The starting design is an antibody Fv that sits against a bacterial DUF2513 domain-containing protein, using CDR-H3 and the light-chain loops.

Target sequence: MQRDMDLCRKILQVIEGGNDRPHTIGVTDLGEDEAFNVTQETLNYHVKLLIQADLVNSSGTLVRGIPVVRGLTWKGHDFVESSRNQGLWEKAKQTVKEKTGGLTLELLSAALASVAKKALGIDD

Starting design: VH: QVQLQQSGPELVRPGVSVKISCKGSGYTFTDHYMHWVKQSHAESLEWIGVINPGDGTINYNQKFKDKATMTVDISSSTAYLELARLTSEDSAIYYCARGLGKTHIARYWGQGTLVTVSS VL: DIVMTQTPKFLLVSAGDKVTITCKASQSVNRQLTWYQQKPGQSPKLLIYYAPVRLTGVPDRFTGSGYGTDFTFTISTVQAEDLAVYFCQQIYDFPLTFGGGTKVEIK

Folding the sequences together gives this model.
């Protein structure tokens, strides 16, 4: 199963939106409502990856084999904020793909930081 | 595919009660919130309340607490809205709406039930 | 109750114009803000939730933004089929109140 960085970004945005009034176990239920346009298995896979990447807090409790999501980590908030602009997101993805041939959350985070520094007139 | 099918239009005299049905299909009825919404005219949506068919919890908008009663029949996957002692102010389109996942975001809407209260 | 003040109430625009609709909450609703479209004779349709999150299948010309009390909905290049009433709704606290709606008409 391939990692989908656009899906990762959307999942993080959904977790951010729900964090203030936590109906938090609903992230994986959203798959059947066409919110993410992916299979439940694909959605669960990406939620687990985001927990492993320390972007999403988990209680360690499982509901139907799926970790309970408690919100974003500090890194998760920084990632969502840095990726919020669609144009910068697309530039960061394009840059990482062109230079490395692949996309990872670490490379995208670095690319987004570099793009932000350039926009502010700060050297790489 | 998720569908919410509402009962047909009601034309009634003042003082009568009506009961509107909303049958859910294509999903597990007890896993999602059901909302009811009143539309008095094109630019007026009012939230009536929400029922959780899974545990029976109910939250009413206080404005409608003495007017509206929400119930469910789990065996038929049907939600009901009963409107008591109708007046002309109750003439509206009434919608049921199902939440997105376990949230209160209204993802799926019934076709609406027109209630007309004539003098 | 959280009061949602939606402006403007009415817009008459030409195809290709930018439409901007604002919702202001009487207290913070964080990102718990939803946008619906209701075309003539139809039920409301979910477009955007949690302030900026577009439901799958909703065209890119529809965008939302905001946090706290001030929220904006934009149609970047309005099309004839976008003739509708648009509503915001907060889902932060009961009762889950709607804005007063904005009727968008196309010349």

Numbering runs sequentially along each chain. Heavy-chain Arg98 and Arg107 form salt bridges with target Asp33 and Glu34, while the light chain lies along the target from Lys10 to Arg21 and also reaches Glu34 to Asn37. All structures and effects on binding here are computed estimates, not measurements.

## Variant 1

Light-chain Gln32 hydrogen-bonds to the backbone of target Gly17. Would you estimate that Gln32→Asn improves, impairs or maintains binding?

Result: It likely impairs binding, and the starting design remains the current lead. No reliable pose emerges. Asparagine keeps the amide but is one carbon shorter, so it may not reach the target backbone.

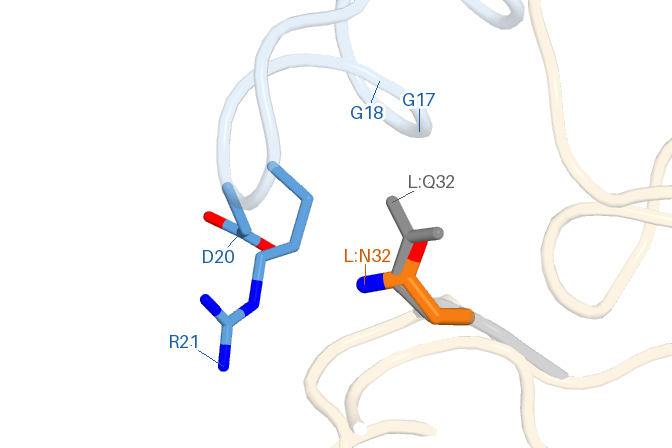
Light-chain Gln32→Asn, overlaid on the earlier pose near target Gly17 and Asp20, with the old side chain gray, the new one orange and target residues blue. Here and below, any dashes link polar atoms that lie close in one sampled model; the text follows the consensus of the predictions, so the two can differ.

## Variant 2

Light-chain Tyr49 rests on target Val14. Light-chain Thr56 hydrogen-bonds to target Lys10 and the backbone of Glu34 and Ala35, and touches Asn37. What is the expected effect of Tyr49→Leu with Thr56→Ala?

Result: The pair is expected to enhance binding, and both changes are kept. Leu49 has no consistent target contact. Ala56 makes a backbone-to-backbone hydrogen bond with target Ala35 and nestles against Phe36 and Asn37, while light-chain Leu55 now meets Ala35. Smaller side chains may let the loops settle together, though neither change is tested alone.

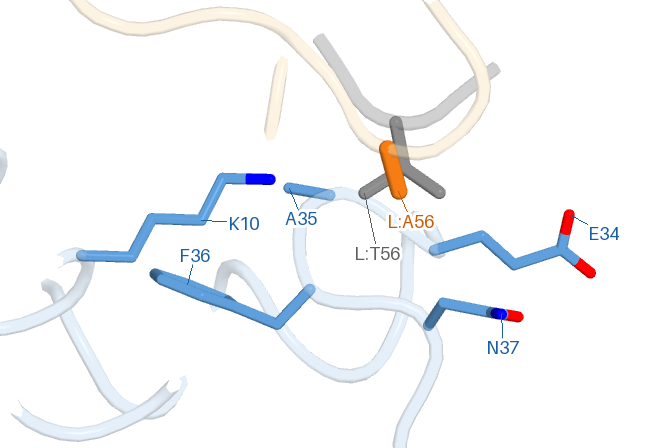
Light-chain Thr56→Ala with target Lys10 and Glu34 to Asn37.

## Variant 3

Heavy-chain Arg98 pairs with target Asp33, and light-chain Asn30 lies against target Asp20. What do you predict for complex formation with Arg98→Lys and Asn30→Glu?

Result: Complex formation is predicted to be strongly disfavored, and the current lead stands. The binder has no dependable placement. Lysine may not reproduce arginine's forked grip on a carboxylate, and glutamate brings negative charge toward Asp20. Either could be responsible.

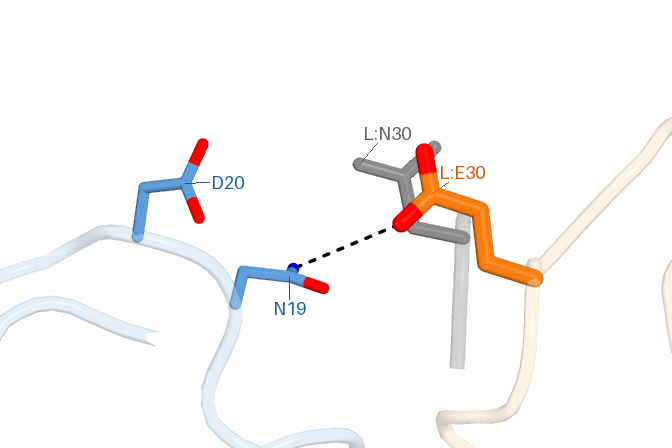
Light-chain Asn30→Glu beside target Asn19 and Asp20.

## Variant 4

Light-chain Arg31 forms a salt bridge with target Glu16 and a backbone hydrogen bond to Asp20, but sits near the like-charged Arg84. Light-chain Tyr50 covers target Val14, Gly17 and Gly18. Do Arg31→Ile and Tyr50→Leu impair binding?

Result: Yes, predicted binding is impaired, and neither change is kept. The binder takes a different pose, with Ile31 on target Gln13 and Leu50 on Ile25 and Phe36. Losing the salt bridge may remove an anchor, but the two effects cannot be separated.

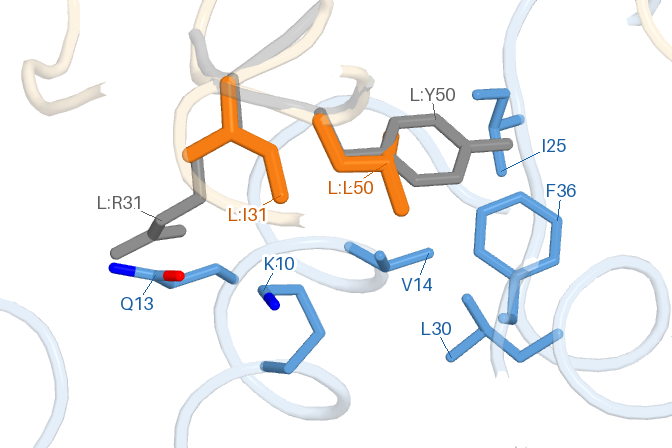
Light-chain Tyr50→Leu and Arg31→Ile near target Gln13, Ile25 and Phe36, with the old binder overlaid on the new pose.

## Variant 5

Neither light-chain Pro52 nor light-chain Phe94 touches the target consistently. Are Pro52→Glu and Phe94→Asp likely to improve, impair or maintain binding?

Result: They likely improve it, giving a new current lead. Glu52 forms a salt bridge with target Arg84, despite the nearby Glu16, and Asp94 forms one with target Arg21. Light-chain Gln32 also gains contact with target Asp20. Matching these arginines with acids plausibly helps, though each change's share is unknown.

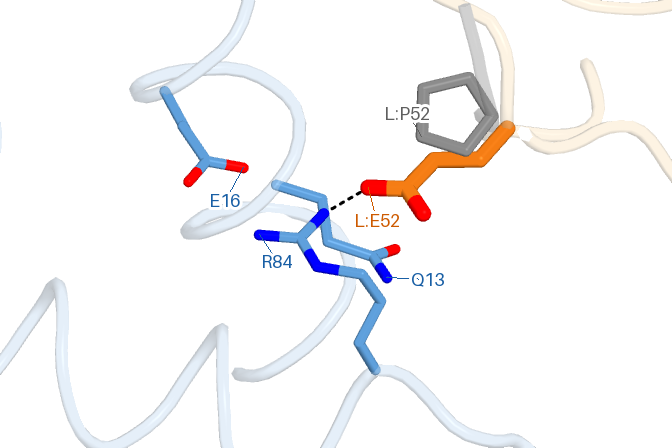
Light-chain Pro52→Glu with target Gln13, Glu16 and Arg84.

## Variant 6

Light-chain Val53 sits against target Lys10, Gln13 and Val14, and light-chain Ala56 against the loop from Ala35 to Asn37. In brief, what should we expect from Val53→Glu with Ala56→Leu?

Result: They are expected to diminish binding sharply, and both are dropped. The pose becomes uncertain. Glutamate may bury a charge against Val14, and leucine may be too bulky where the backbones meet.

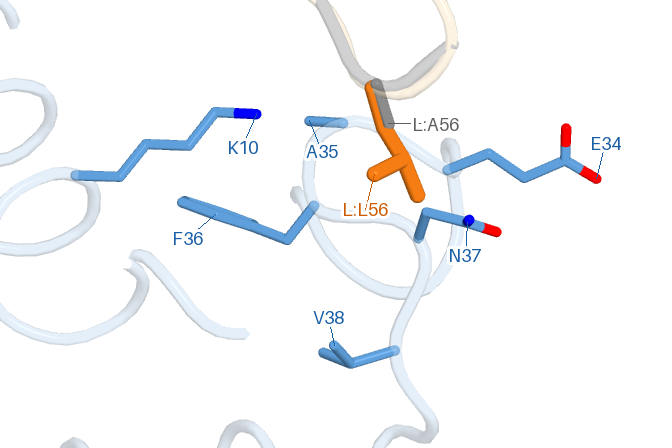
Light-chain Ala56→Leu, overlaid on the earlier pose near target Ala35, Phe36 and Asn37.

## Variant 7

Heavy-chain Arg98 holds its salt bridge with target Asp33, and light-chain Asn30 contacts target Asp20. How would Arg98→Gln with Asn30→Ser affect complex formation?

Result: It is predicted to be strongly disfavored, so the current lead is unchanged. Ser30 still touches Asp20 and hydrogen-bonds to it, but Gln98 only grazes Asp33. Heavy-chain Arg107 loses its bond to the Asp33 backbone, and light-chain Gln32 loses contact with Asp20. The missing salt bridge is the likelier cause, although Arg98 is never changed alone.

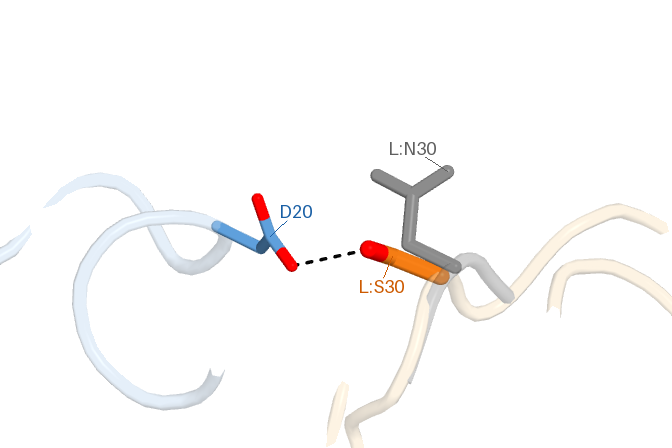
Light-chain Asn30→Ser beside target Asp20.

## Variant 8

Light-chain Gln32 bonds to the backbone of target Gly17 and leans on Asp20. Does Gln32→Lys impair binding?

Result: No, it is predicted to improve binding and joins the current lead. Lys32 keeps the Gly17 bond and adds a salt bridge with Asp20. Its reach and charge apparently outweigh the loss of light-chain contacts from Asn30, Arg31 and Ile91 to target Asp20, Glu16 and Arg21, respectively.

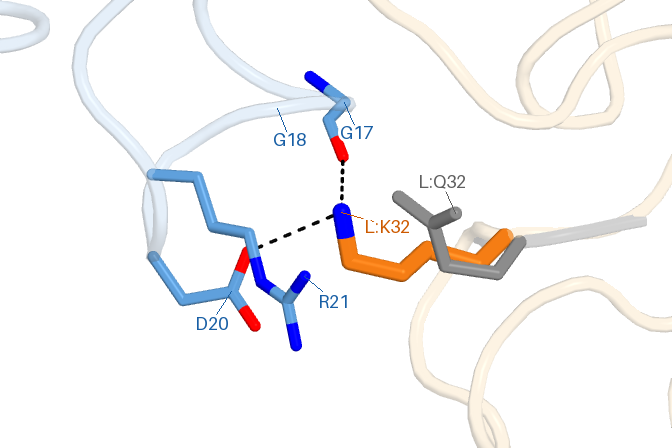
Light-chain Gln32→Lys with target Gly17, Gly18, Asp20 and Arg21.

## Variant 9

Heavy-chain Leu100 rests on target Leu30 and Ala35, and light-chain Leu55 also touches Ala35. What is your estimate for Leu100→Pro with Leu55→Arg: improved, impaired or maintained binding?

Result: Binding is likely much impaired, and neither change survives. The pose shifts, leaving Pro100 on target Asp33 and Arg55 just brushing Glu34 and Ala35. Heavy-chain His32 gains a hydrogen bond to target Glu32, but heavy-chain Tyr108 loses one to the Asp33 backbone. The leucines probably supply nonpolar packing that these replacements cannot.

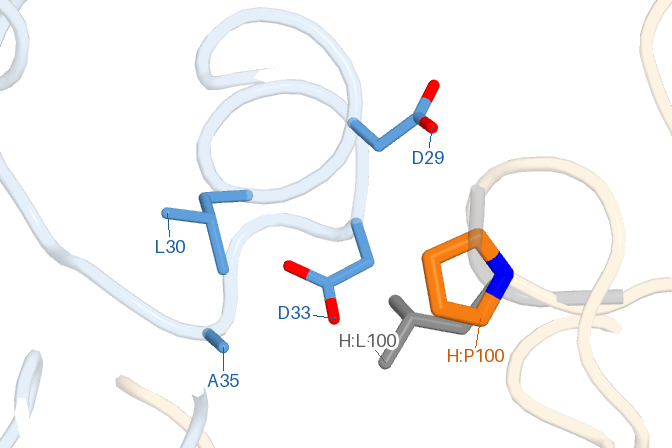
Heavy-chain Leu100→Pro with target Leu30, Asp33 and Ala35.

## Variant 10

Light-chain Arg54 hydrogen-bonds through its backbone to target Lys10. What effect would you expect from Arg54→Tyr?

Result: It is expected to diminish binding, so arginine stays. Tyr54 keeps the backbone bond, while heavy-chain Arg107 loses its bond to the backbone of target Asp33. The local contacts do not explain this outcome.

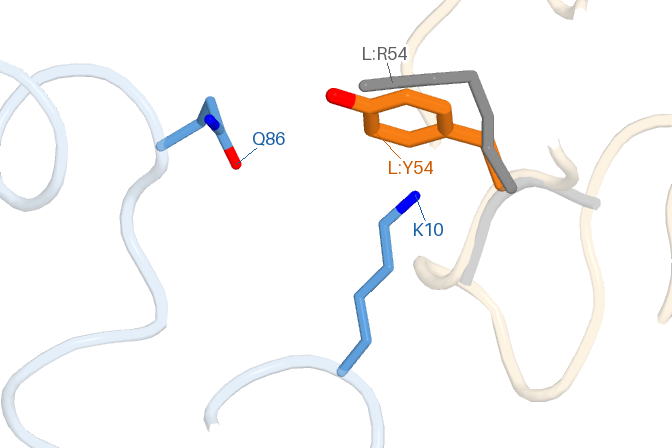
Light-chain Arg54→Tyr near target Lys10 and Gln86.

## Variant 11

Light-chain Leu55 lies against target Ala35. What outcome do you predict for complex formation with Leu55→His?

Result: Complex formation is predicted to be disfavored, and leucine stays. His55 still touches Ala35, but heavy-chain Tyr108 loses its bond to the backbone of target Asp33. Both variants at this position lose that bond, suggesting that polar replacements fit poorly here.

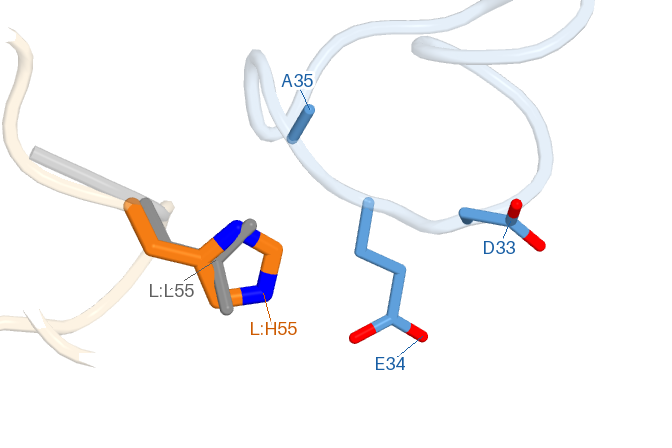
Light-chain Leu55→His with target Asp33, Glu34 and Ala35.

## Variant 12

Heavy-chain His104 has no stable target contact, while light-chain Tyr50 spans target Val14, Gly17 and Gly18. Do His104→Tyr and Tyr50→Thr impair binding?

Result: No, modelled binding improves, and both enter the current lead. Tyr104 meets target His23, Thr50 touches Gly17, and heavy-chain Ile105 gains contact with target Ile25. Light-chain Arg31 and Lys32 settle against target Gly17 and Gly18, respectively, though Lys32 gives up its Gly17 bond. The pair may allow a closer fit, but shrinking position 50 is no general recipe, given the earlier variant with leucine there.

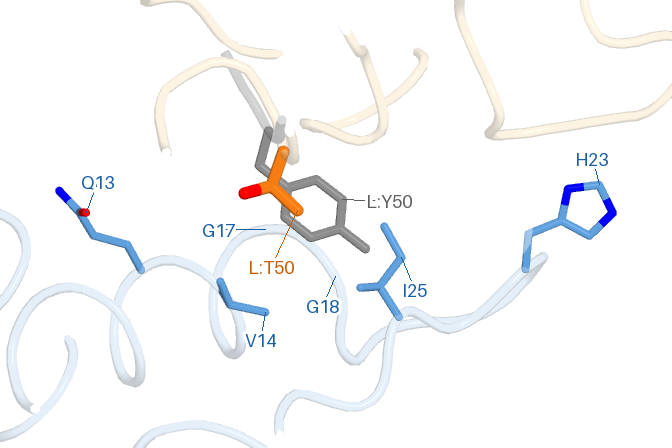
Light-chain Tyr50→Thr near target Val14, Gly17 and Gly18.

## Variant 13

Heavy-chain Thr103 rests on target Ile25, and light-chain Asp93 only skims target His23. Would Thr103→Lys with Asp93→Ser improve, impair or maintain binding?

Result: The pair likely impairs it severely and is discarded. No trustworthy pose is found. A long, charged lysine may fit badly against Ile25, though the serine could also contribute.

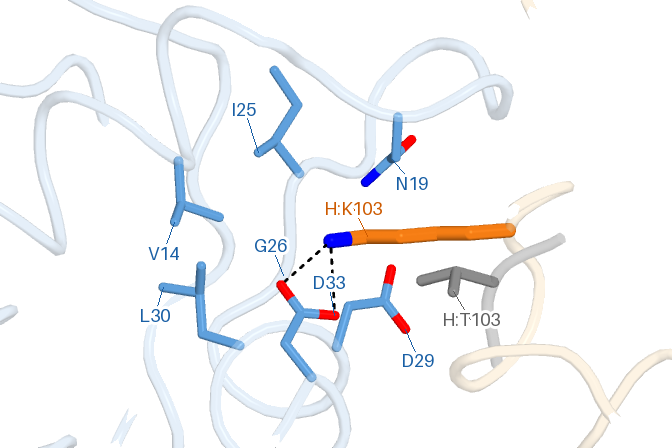
Heavy-chain Thr103→Lys near target Ile25, Asp29 and Leu30.

## Variant 14

Light-chain Lys32 now touches target Gly18, forms a salt bridge with Asp20, and hydrogen-bonds to the backbone of Asp20, Pro22 and His23. What is the expected effect of Lys32→Tyr?

Result: It is expected to diminish binding greatly, so lysine stays. The binder cannot be placed with confidence. A rigid, neutral ring presumably cannot replace a flexible amine that serves several acceptors at once.

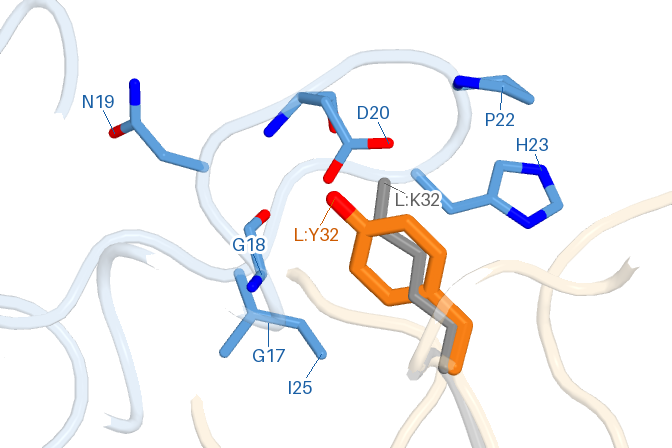
Light-chain Lys32→Tyr, overlaid on the earlier pose near target Asp20, Pro22 and His23.

## What the target wants

The best design is variant 12, with a confidently modelled interface and far better predicted binding than the start. It carries heavy-chain His104→Tyr and light-chain Gln32→Lys, Tyr49→Leu, Tyr50→Thr, Pro52→Glu, Thr56→Ala and Phe94→Asp.

Final design: VH: QVQLQQSGPELVRPGVSVKISCKGSGYTFTDHYMHWVKQSHAESLEWIGVINPGDGTINYNQKFKDKATMTVDISSSTAYLELARLTSEDSAIYYCARGLGKTYIARYWGQGTLVTVSS VL: DIVMTQTPKFLLVSAGDKVTITCKASQSVNRKLTWYQQKPGQSPKLLILTAEVRLAGVPDRFTGSGYGTDFTFTISTVQAEDLAVYFCQQIYDDPLTFGGGTKVEIK

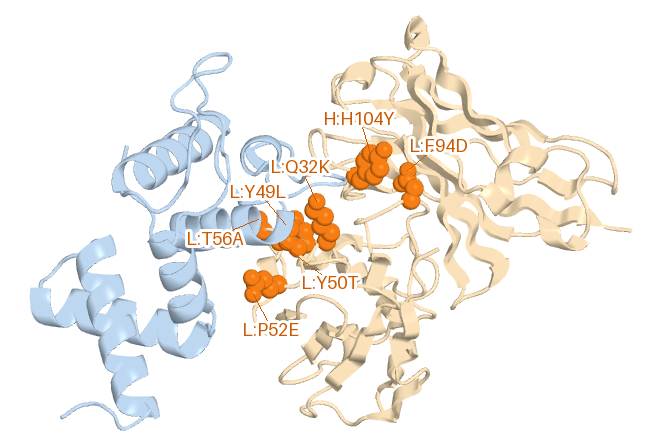
The final complex, with the target pale blue, the binder pale orange and side chains that differ from the start as orange spheres.

The predictions favor matched charges: heavy-chain Arg98 for target Asp33, and light-chain Arg31, Lys32 and Glu52 for target Glu16, Asp20 and Arg84. Lys32 has the clearest support, because that position is varied alone. Light-chain Asp94 is retained, but its salt bridge with target Arg21 is absent from the final model.

They also favor close packing between those charges. On the heavy chain, Leu100 covers target Leu30 and Ala35, Thr103 and Ile105 meet Ile25, and aromatic Tyr104 meets His23. On the light chain, small Thr50 sits at target Gly17, nonpolar Val53 and Leu55 at Val14 and Ala35, and tiny Ala56 against the Ala35 to Asn37 loop.

The predictions argue against asparagine or tyrosine at light-chain 32, tyrosine at 54 and histidine at 55. With less certainty, since the changes come in pairs, they discourage replacing heavy-chain Arg98 or Leu100, enlarging light-chain Ala56, placing an acid beside target Asp20, or putting charge on the nonpolar contacts.